Biochemist: The target is a DUF1508 domain-containing protein from the Rhizobium/Agrobacterium group.

Target sequence: MSSLSGYETHEGLSVRVEIFQIAGTDHWWLEVIDTNGRLTRWDAPFASEKDAYLEFCATVVIEGMREFTQ

Starting minibinder sequence: MKISLKTIEKRLKKSFKKEMKKYLALIKEKGAPAIKAALSEFAKFLSKALKEVDESGLSSEEEYQILKIIVKFLFELAEASKKIEKQ

Structural biologist: All the structures and binding outcomes here are computed predictions, not measurements.

Biochemist: If the binder carried S60R+E63R, would its binding get stronger?

Structural biologist: No, it is predicted to weaken greatly. Binder Glu63 lies against target Lys50 and forms a salt bridge with it, whereas Arg63 puts two positive charges together. Binder Ser60 only grazes that lysine, and Arg60 gains a salt bridge to target Glu49, but apparently that cannot compensate.

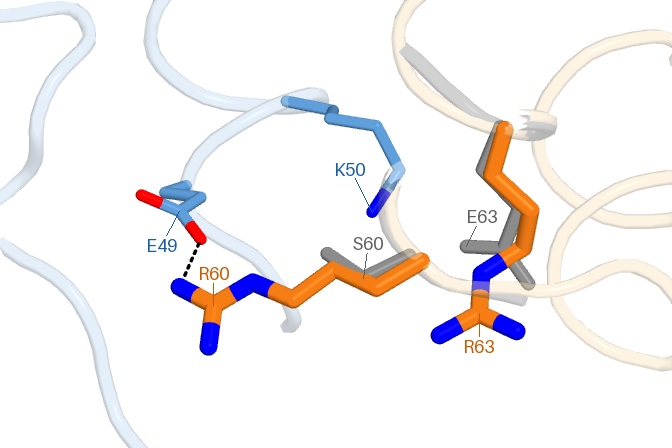
S60R+E63R, with old side chains in gray, new ones in orange, and target Glu49 and Lys50 in blue. Throughout, dashed lines are the polar contacts of just the one model drawn; the text counts only contacts that most of the models share.

Biochemist: Pick the word for binding with E63D+F75A: stronger or weaker?

Structural biologist: Much weaker, in the prediction, and the binder cannot be placed reliably. Binder Phe75 covers target His10, Cys57, Val60 and Val61, a patch too broad for alanine. Asp63 keeps the charge but has less reach toward target Lys50. Either mutation could be responsible.

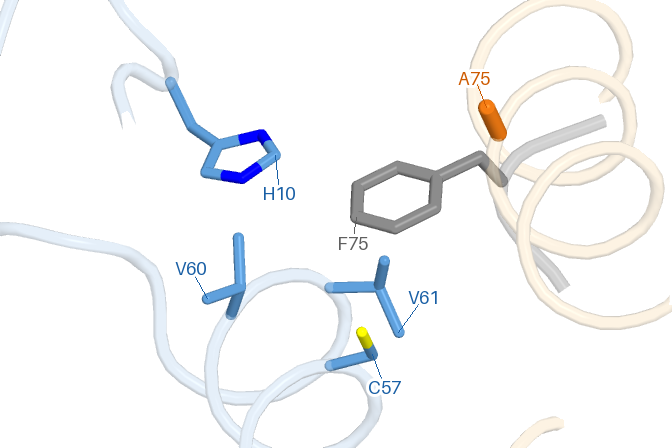
F75A, overlaid on the earlier design's pose, with target His10, Cys57, Val60 and Val61.

Biochemist: Would the K36N+L46V variant lose its grip?

Structural biologist: Yes, its predicted grip loosens sharply. Binder Lys36 forms a salt bridge with the target's Glu63, which neutral asparagine cannot do, while binder Leu46 only brushes target Leu54. I suspect the lost charge, but the mutations come together and the new arrangement is uncertain.

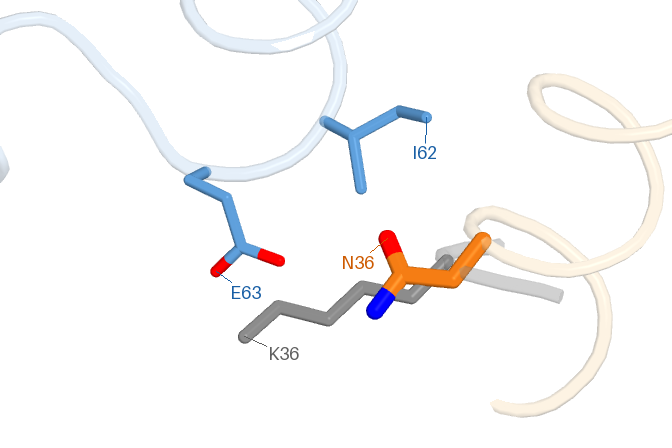
K36N beside target Ile62 and Glu63.

Biochemist: Would E63D+L74V strengthen binding?

Structural biologist: No, expect it to weaken a great deal. Binder Leu74 rests on target Cys57, Ala58 and Val61. Valine is shorter and less suited to a helix, and aspartate shortens the acid facing target Lys50. Both may fall short of their partners, though there is no dependable model to show it.

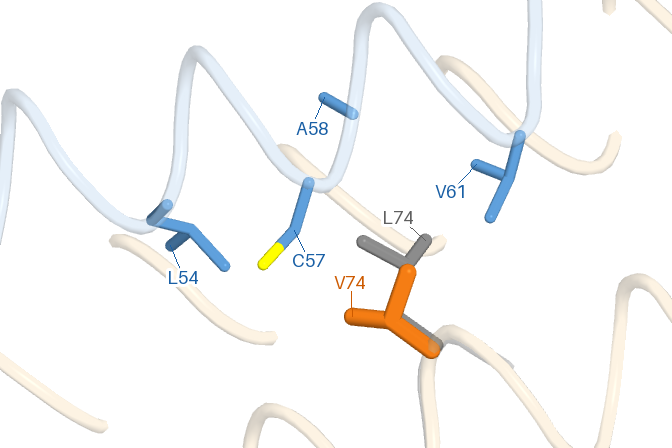
L74V with target Leu54, Cys57, Ala58 and Val61.

Biochemist: Stronger or weaker for L67F+I70H+L74N+F75L?

Structural biologist: Far weaker by prediction, with no clear binding geometry. Binder Leu67 contacts target Leu4 and Lys50, binder Ile70 meets target Leu54, and Leu74 and Phe75 continue this greasy stripe along the binder's third helix. Burying polar histidine and asparagine there is probably costly, but no single mutation can be blamed.

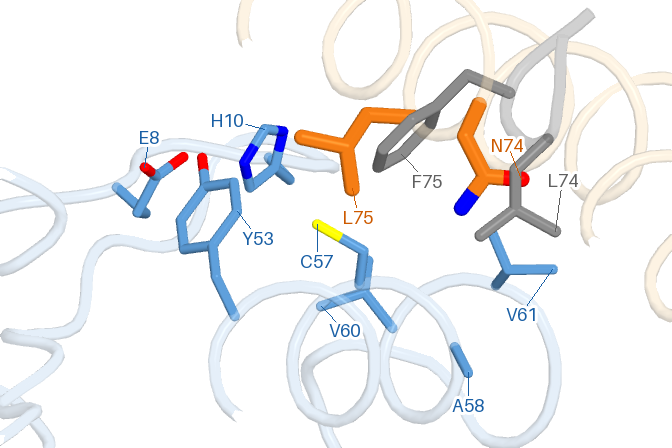
L74N+F75L with target residues including His10, Cys57, Ala58 and Val61.

Biochemist: Would L24V+D54Y loosen the binder's hold?

Structural biologist: No, the modelled hold tightens, and this becomes the working design. Asp54, on the binder's second helix, sits near another negative charge, target Asp51. Tyr54 instead packs against target Ser48 and Asp51 and hydrogen-bonds to both. Binder Ser60 also gains a hydrogen bond to target Lys50, while binder Leu50 leaves target Asp51. Binder position 24 has no stable contact before or after, so D54Y is the likelier cause.

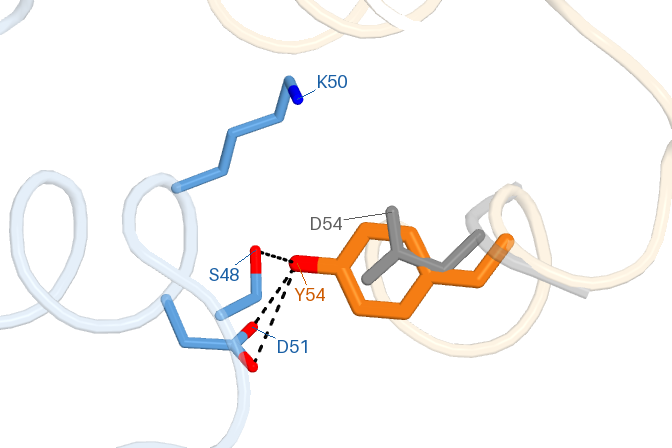
D54Y with target Ser48, Lys50 and Asp51.

Biochemist: If that design carried K21E+L46A+Y54S+A78G, would it bind more strongly?

Structural biologist: No, predicted binding stays about the same, so the working design stands. In the binder, Ser54 loses the tyrosine's contacts, Gly78 only skims target Val61, and positions 21 and 46 still contribute little or no contact. Binder Leu39 and Leu50 gain packing, which may compensate. It may also be that removing Asp54 matters more than adding the ring.

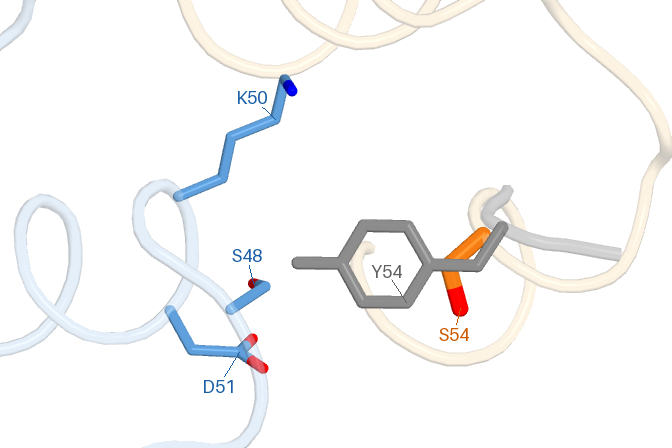
Y54S with target Ser48, Lys50 and Asp51.

Biochemist: Which word fits A43L+L46Y+L50F+L67D, stronger or weaker?

Structural biologist: Weaker, by a wide predicted margin. Aspartate puts a charge where binder Leu67 packs against target Leu4 and Lys50, and the other mutations add bulk to the second helix. Lost nonpolar packing and crowding are both plausible, but the modelled complex is too uncertain to say.

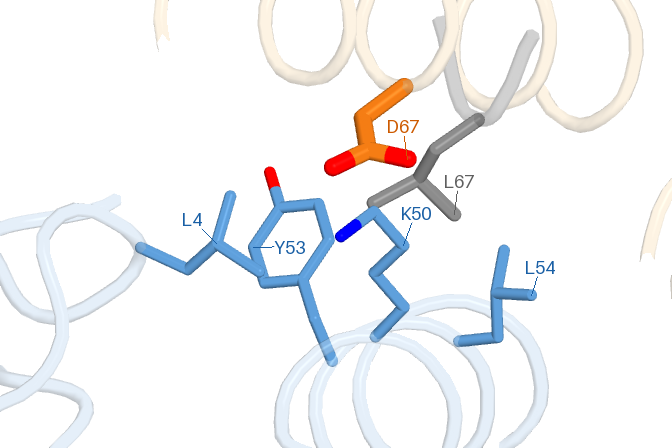
L67D amid target Leu4, Lys50, Tyr53 and Leu54.

Biochemist: Would Y23Q+S60D cost the binder any grip?

Structural biologist: No, its computed grip is about equal, and neither mutation is kept. Binder Asp60 trades serine's hydrogen bond with target Lys50 for a salt bridge, but also approaches target Glu49, so attraction and repulsion may cancel. Binder position 23 makes no lasting contact either way.

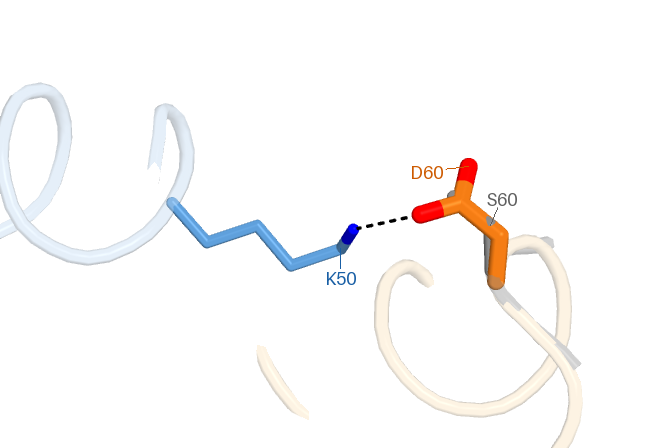
S60D next to target Lys50.

Biochemist: Would binding get stronger with K36L+K51I+E63T+F75L?

Structural biologist: No, it is predicted to fall steeply, leaving no trustworthy pose. Binder Lys36, Lys51 and Glu63 form salt bridges with target Glu63, Asp51 and Lys50, respectively, and their replacements are all uncharged. Leu75 also lacks the ring that reaches target His10. These losses probably add up.

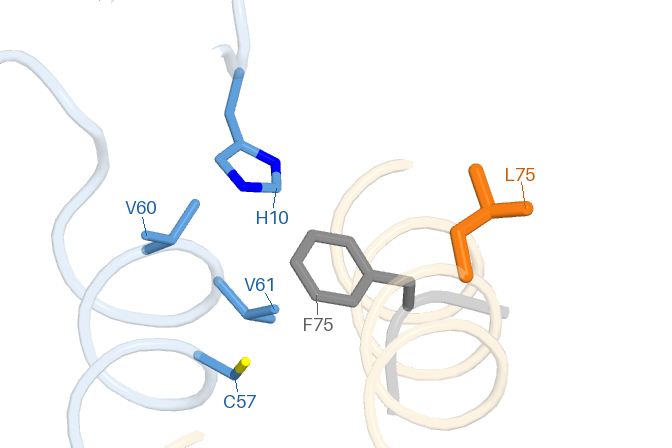
F75L with target His10, Cys57, Val60 and Val61.

Biochemist: And M1S+L39K+S40K+A80K: stronger or weaker?

Structural biologist: Stronger, the prediction says, and all four mutations join the working design. Binder Lys39 keeps leucine's contact with target Val61, hydrogen-bonds to its backbone and packs against target Ile62. Binder Lys40 also settles on Ile62, which serine hardly reaches, and binder Lys36 joins it. Lysine seems to suit this end of the target helix because it offers a long nonpolar stem with a polar tip. Binder positions 1 and 80 have no stable target contact, though their effects aren't separated out.

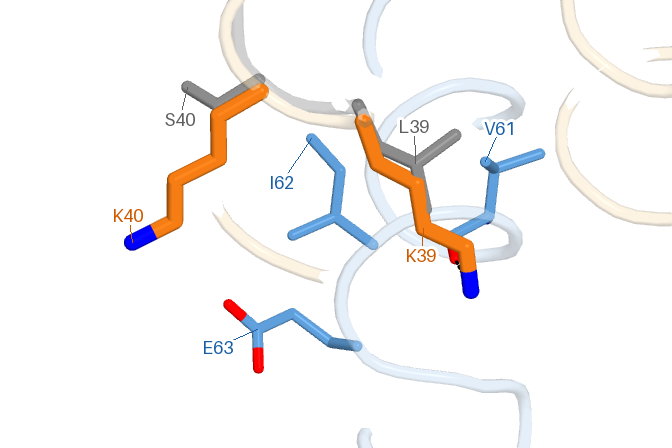
L39K+S40K with target Val61, Ile62 and Glu63.

Biochemist: Would the grip slacken with K40E+E63D+L67M+I70F?

Structural biologist: Yes, it is expected to loosen. Binder Glu40 still touches target Ile62 but brings a negative charge near the target's Glu63. Binder Asp63 keeps the salt bridge to target Lys50, although binder Ser60 loses its hydrogen bond there. Met67 exchanges target Leu4 for Tyr53 and Leu54, and Phe70 stays on target Leu54. The new repulsion is one reasonable suspect.

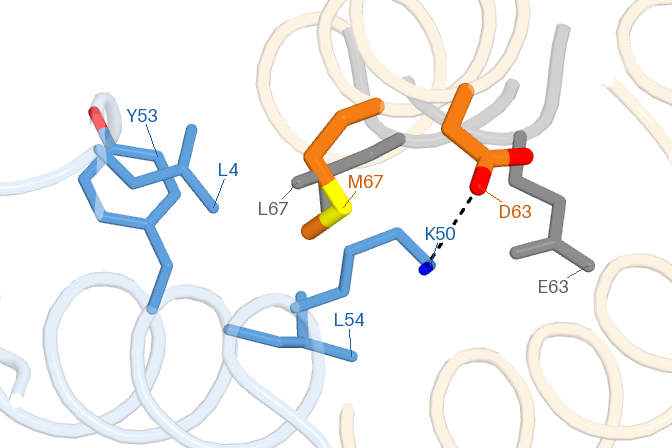
E63D+L67M with target Leu4, Lys50, Tyr53 and Leu54.

Biochemist: If the binder carried K40M+S60Y+I70W+L74I, would binding improve?

Structural biologist: No, predicted binding is far poorer, with no well-defined complex. Binder Ser60, which hydrogen-bonds to target Lys50, becomes a large ring, and Met40 removes a charge beside target Ile62. Tryptophan may crowd target Leu54, and isoleucine, branching nearer the backbone than leucine, may fit target Cys57, Ala58 and Val61 less well.

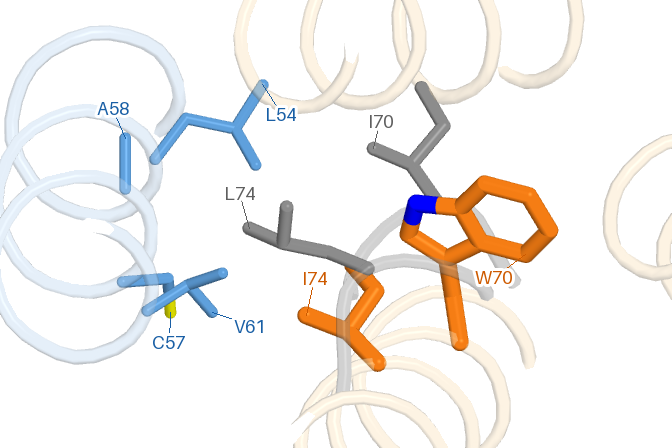
I70W+L74I with target Leu54, Cys57, Ala58 and Val61.

Biochemist: Is K51N+V71L stronger or weaker?

Structural biologist: Much weaker, as computed. Binder Leu71 meets target Tyr53 and Cys57 as valine does, and binder position 51 only grazes target Asp51 with either residue. Binder Phe75 slips off target Val60, while binder Leu50 gains target Asp51. These small shifts don't explain so large a drop.

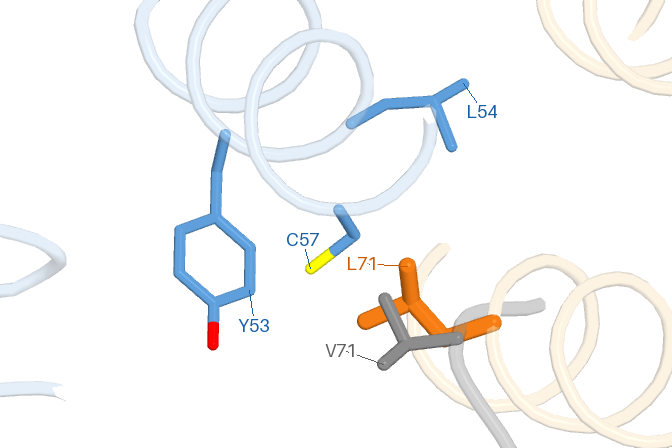
V71L against target Tyr53, Leu54 and Cys57.

Biochemist: Would an L50F+E63Q variant lose grip?

Structural biologist: Yes, its modelled grip loosens. Binder Gln63 still lies along target Lys50 but cannot form the salt bridge. Phe50 keeps leucine's partners, target Lys50 and Leu54, while binder Tyr54 loses its hydrogen bonds to target Ser48 and Asp51. Some new packing elsewhere apparently fails to replace those polar interactions.

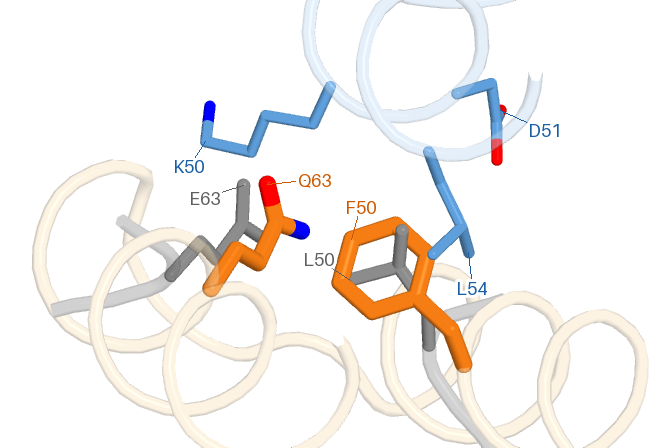
L50F+E63Q with target Lys50, Asp51 and Leu54.

Biochemist: Would A43K+Y54D+L74I+F75E make binding stronger?

Structural biologist: No, it is predicted to be much weaker, and the binder's placement is unresolved. Asp54 returns an acid to the position facing target Asp51, and Glu75 offers a charge to the largely nonpolar patch around target Val60. Both look unfavorable, though Ile74 and Lys43, at binder positions near target Ala58, may contribute.

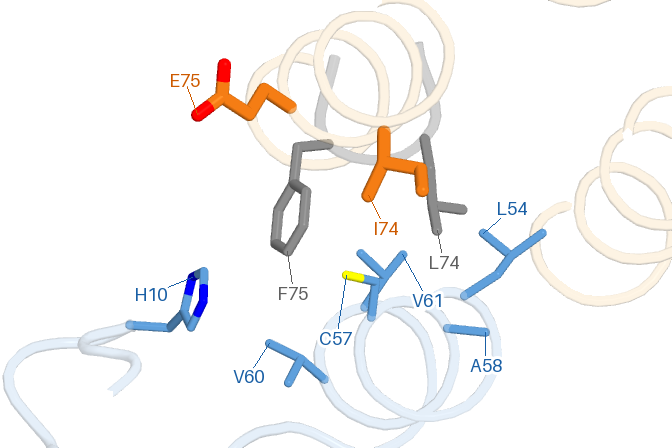
L74I+F75E, overlaid on the earlier design's pose, with target residues including His10, Cys57, Val60 and Val61.

Biochemist: Stronger or weaker with L50V+F75M?

Structural biologist: Far weaker in the prediction, without a reliable structure. Both replacements are hydrophobic, but valine has less reach toward target Lys50 and Leu54, and methionine lacks the flat ring that covers target His10 through to Val61's side chain. Shape seems to matter at one or both sites.

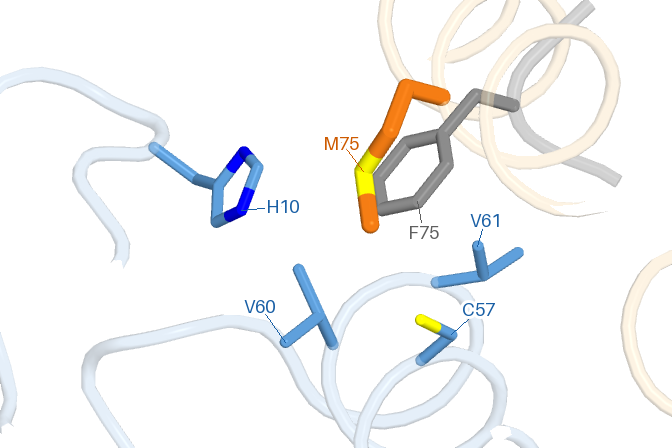
F75M with target His10, Cys57, Val60 and Val61.

Biochemist: Would E63D+L74F loosen the hold?

Structural biologist: Yes, the predicted hold is weaker. Binder Phe74 retains leucine's contacts and adds target Leu54, but binder Asp63 and Leu50 both lose target Lys50, and binder Tyr54 leaves target Ser48. Perhaps the bigger ring shifts the binder enough to put the shorter acid out of reach.

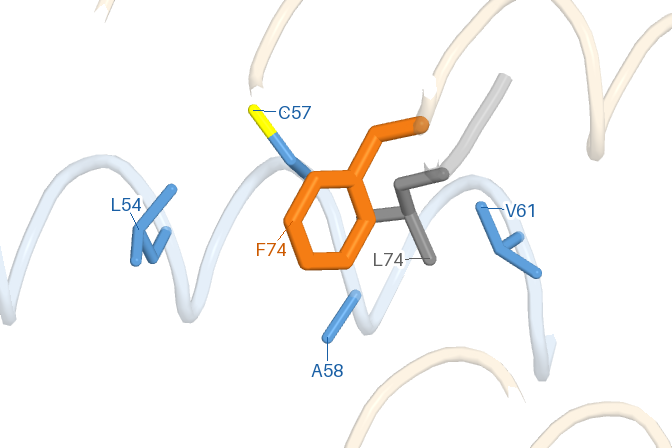
L74F with target Leu54, Cys57, Ala58 and Val61.

Biochemist: Which design comes out best overall?

Structural biologist: The one carrying M1S+L24V+L39K+S40K+D54Y+A80K. It is predicted to bind better than the start, and its interface is modelled with confidence.

Final sequence: SKISLKTIEKRLKKSFKKEMKKYVALIKEKGAPAIKAAKKEFAKFLSKALKEVYESGLSSEEEYQILKIIVKFLFELAEKSKKIEKQ

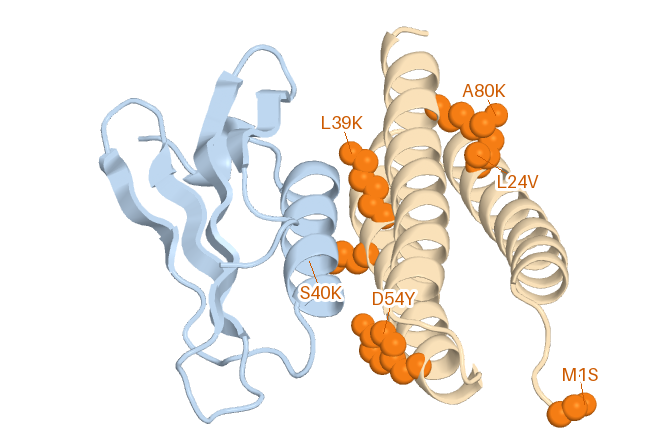
The final complex, with the target pale blue, the binder pale orange, and side chains that differ from the start as orange spheres.

Biochemist: So what does this target want from a binder?

Structural biologist: The predictions favor a closely fitted hydrophobic stripe along the target helix, covering its Tyr53, Leu54, Cys57, Ala58, Val60 and Val61 and extending to its Leu4 and His10. The binder supplies that mainly through Leu67, Ile70, Val71, Leu74 and Phe75, with Leu50 alongside. Every trial altering these fares worse, even with similar side chains, although each includes other mutations.

Around the stripe, they favor complementary polar groups. Binder Glu63 and Ser60 engage target Lys50, and binder Lys36 pairs with the target's Glu63. Lysines at binder positions 39 and 40 pack around target Val61 and Ile62. Binder position 54 appears to suit an uncharged residue, with tyrosine making hydrogen bonds and serine seemingly tolerated.

They argue against acids facing target Asp51 or Glu63, a positive charge facing target Lys50, giving up the salt bridges at either end, and putting polar or differently shaped side chains into the hydrophobic stripe.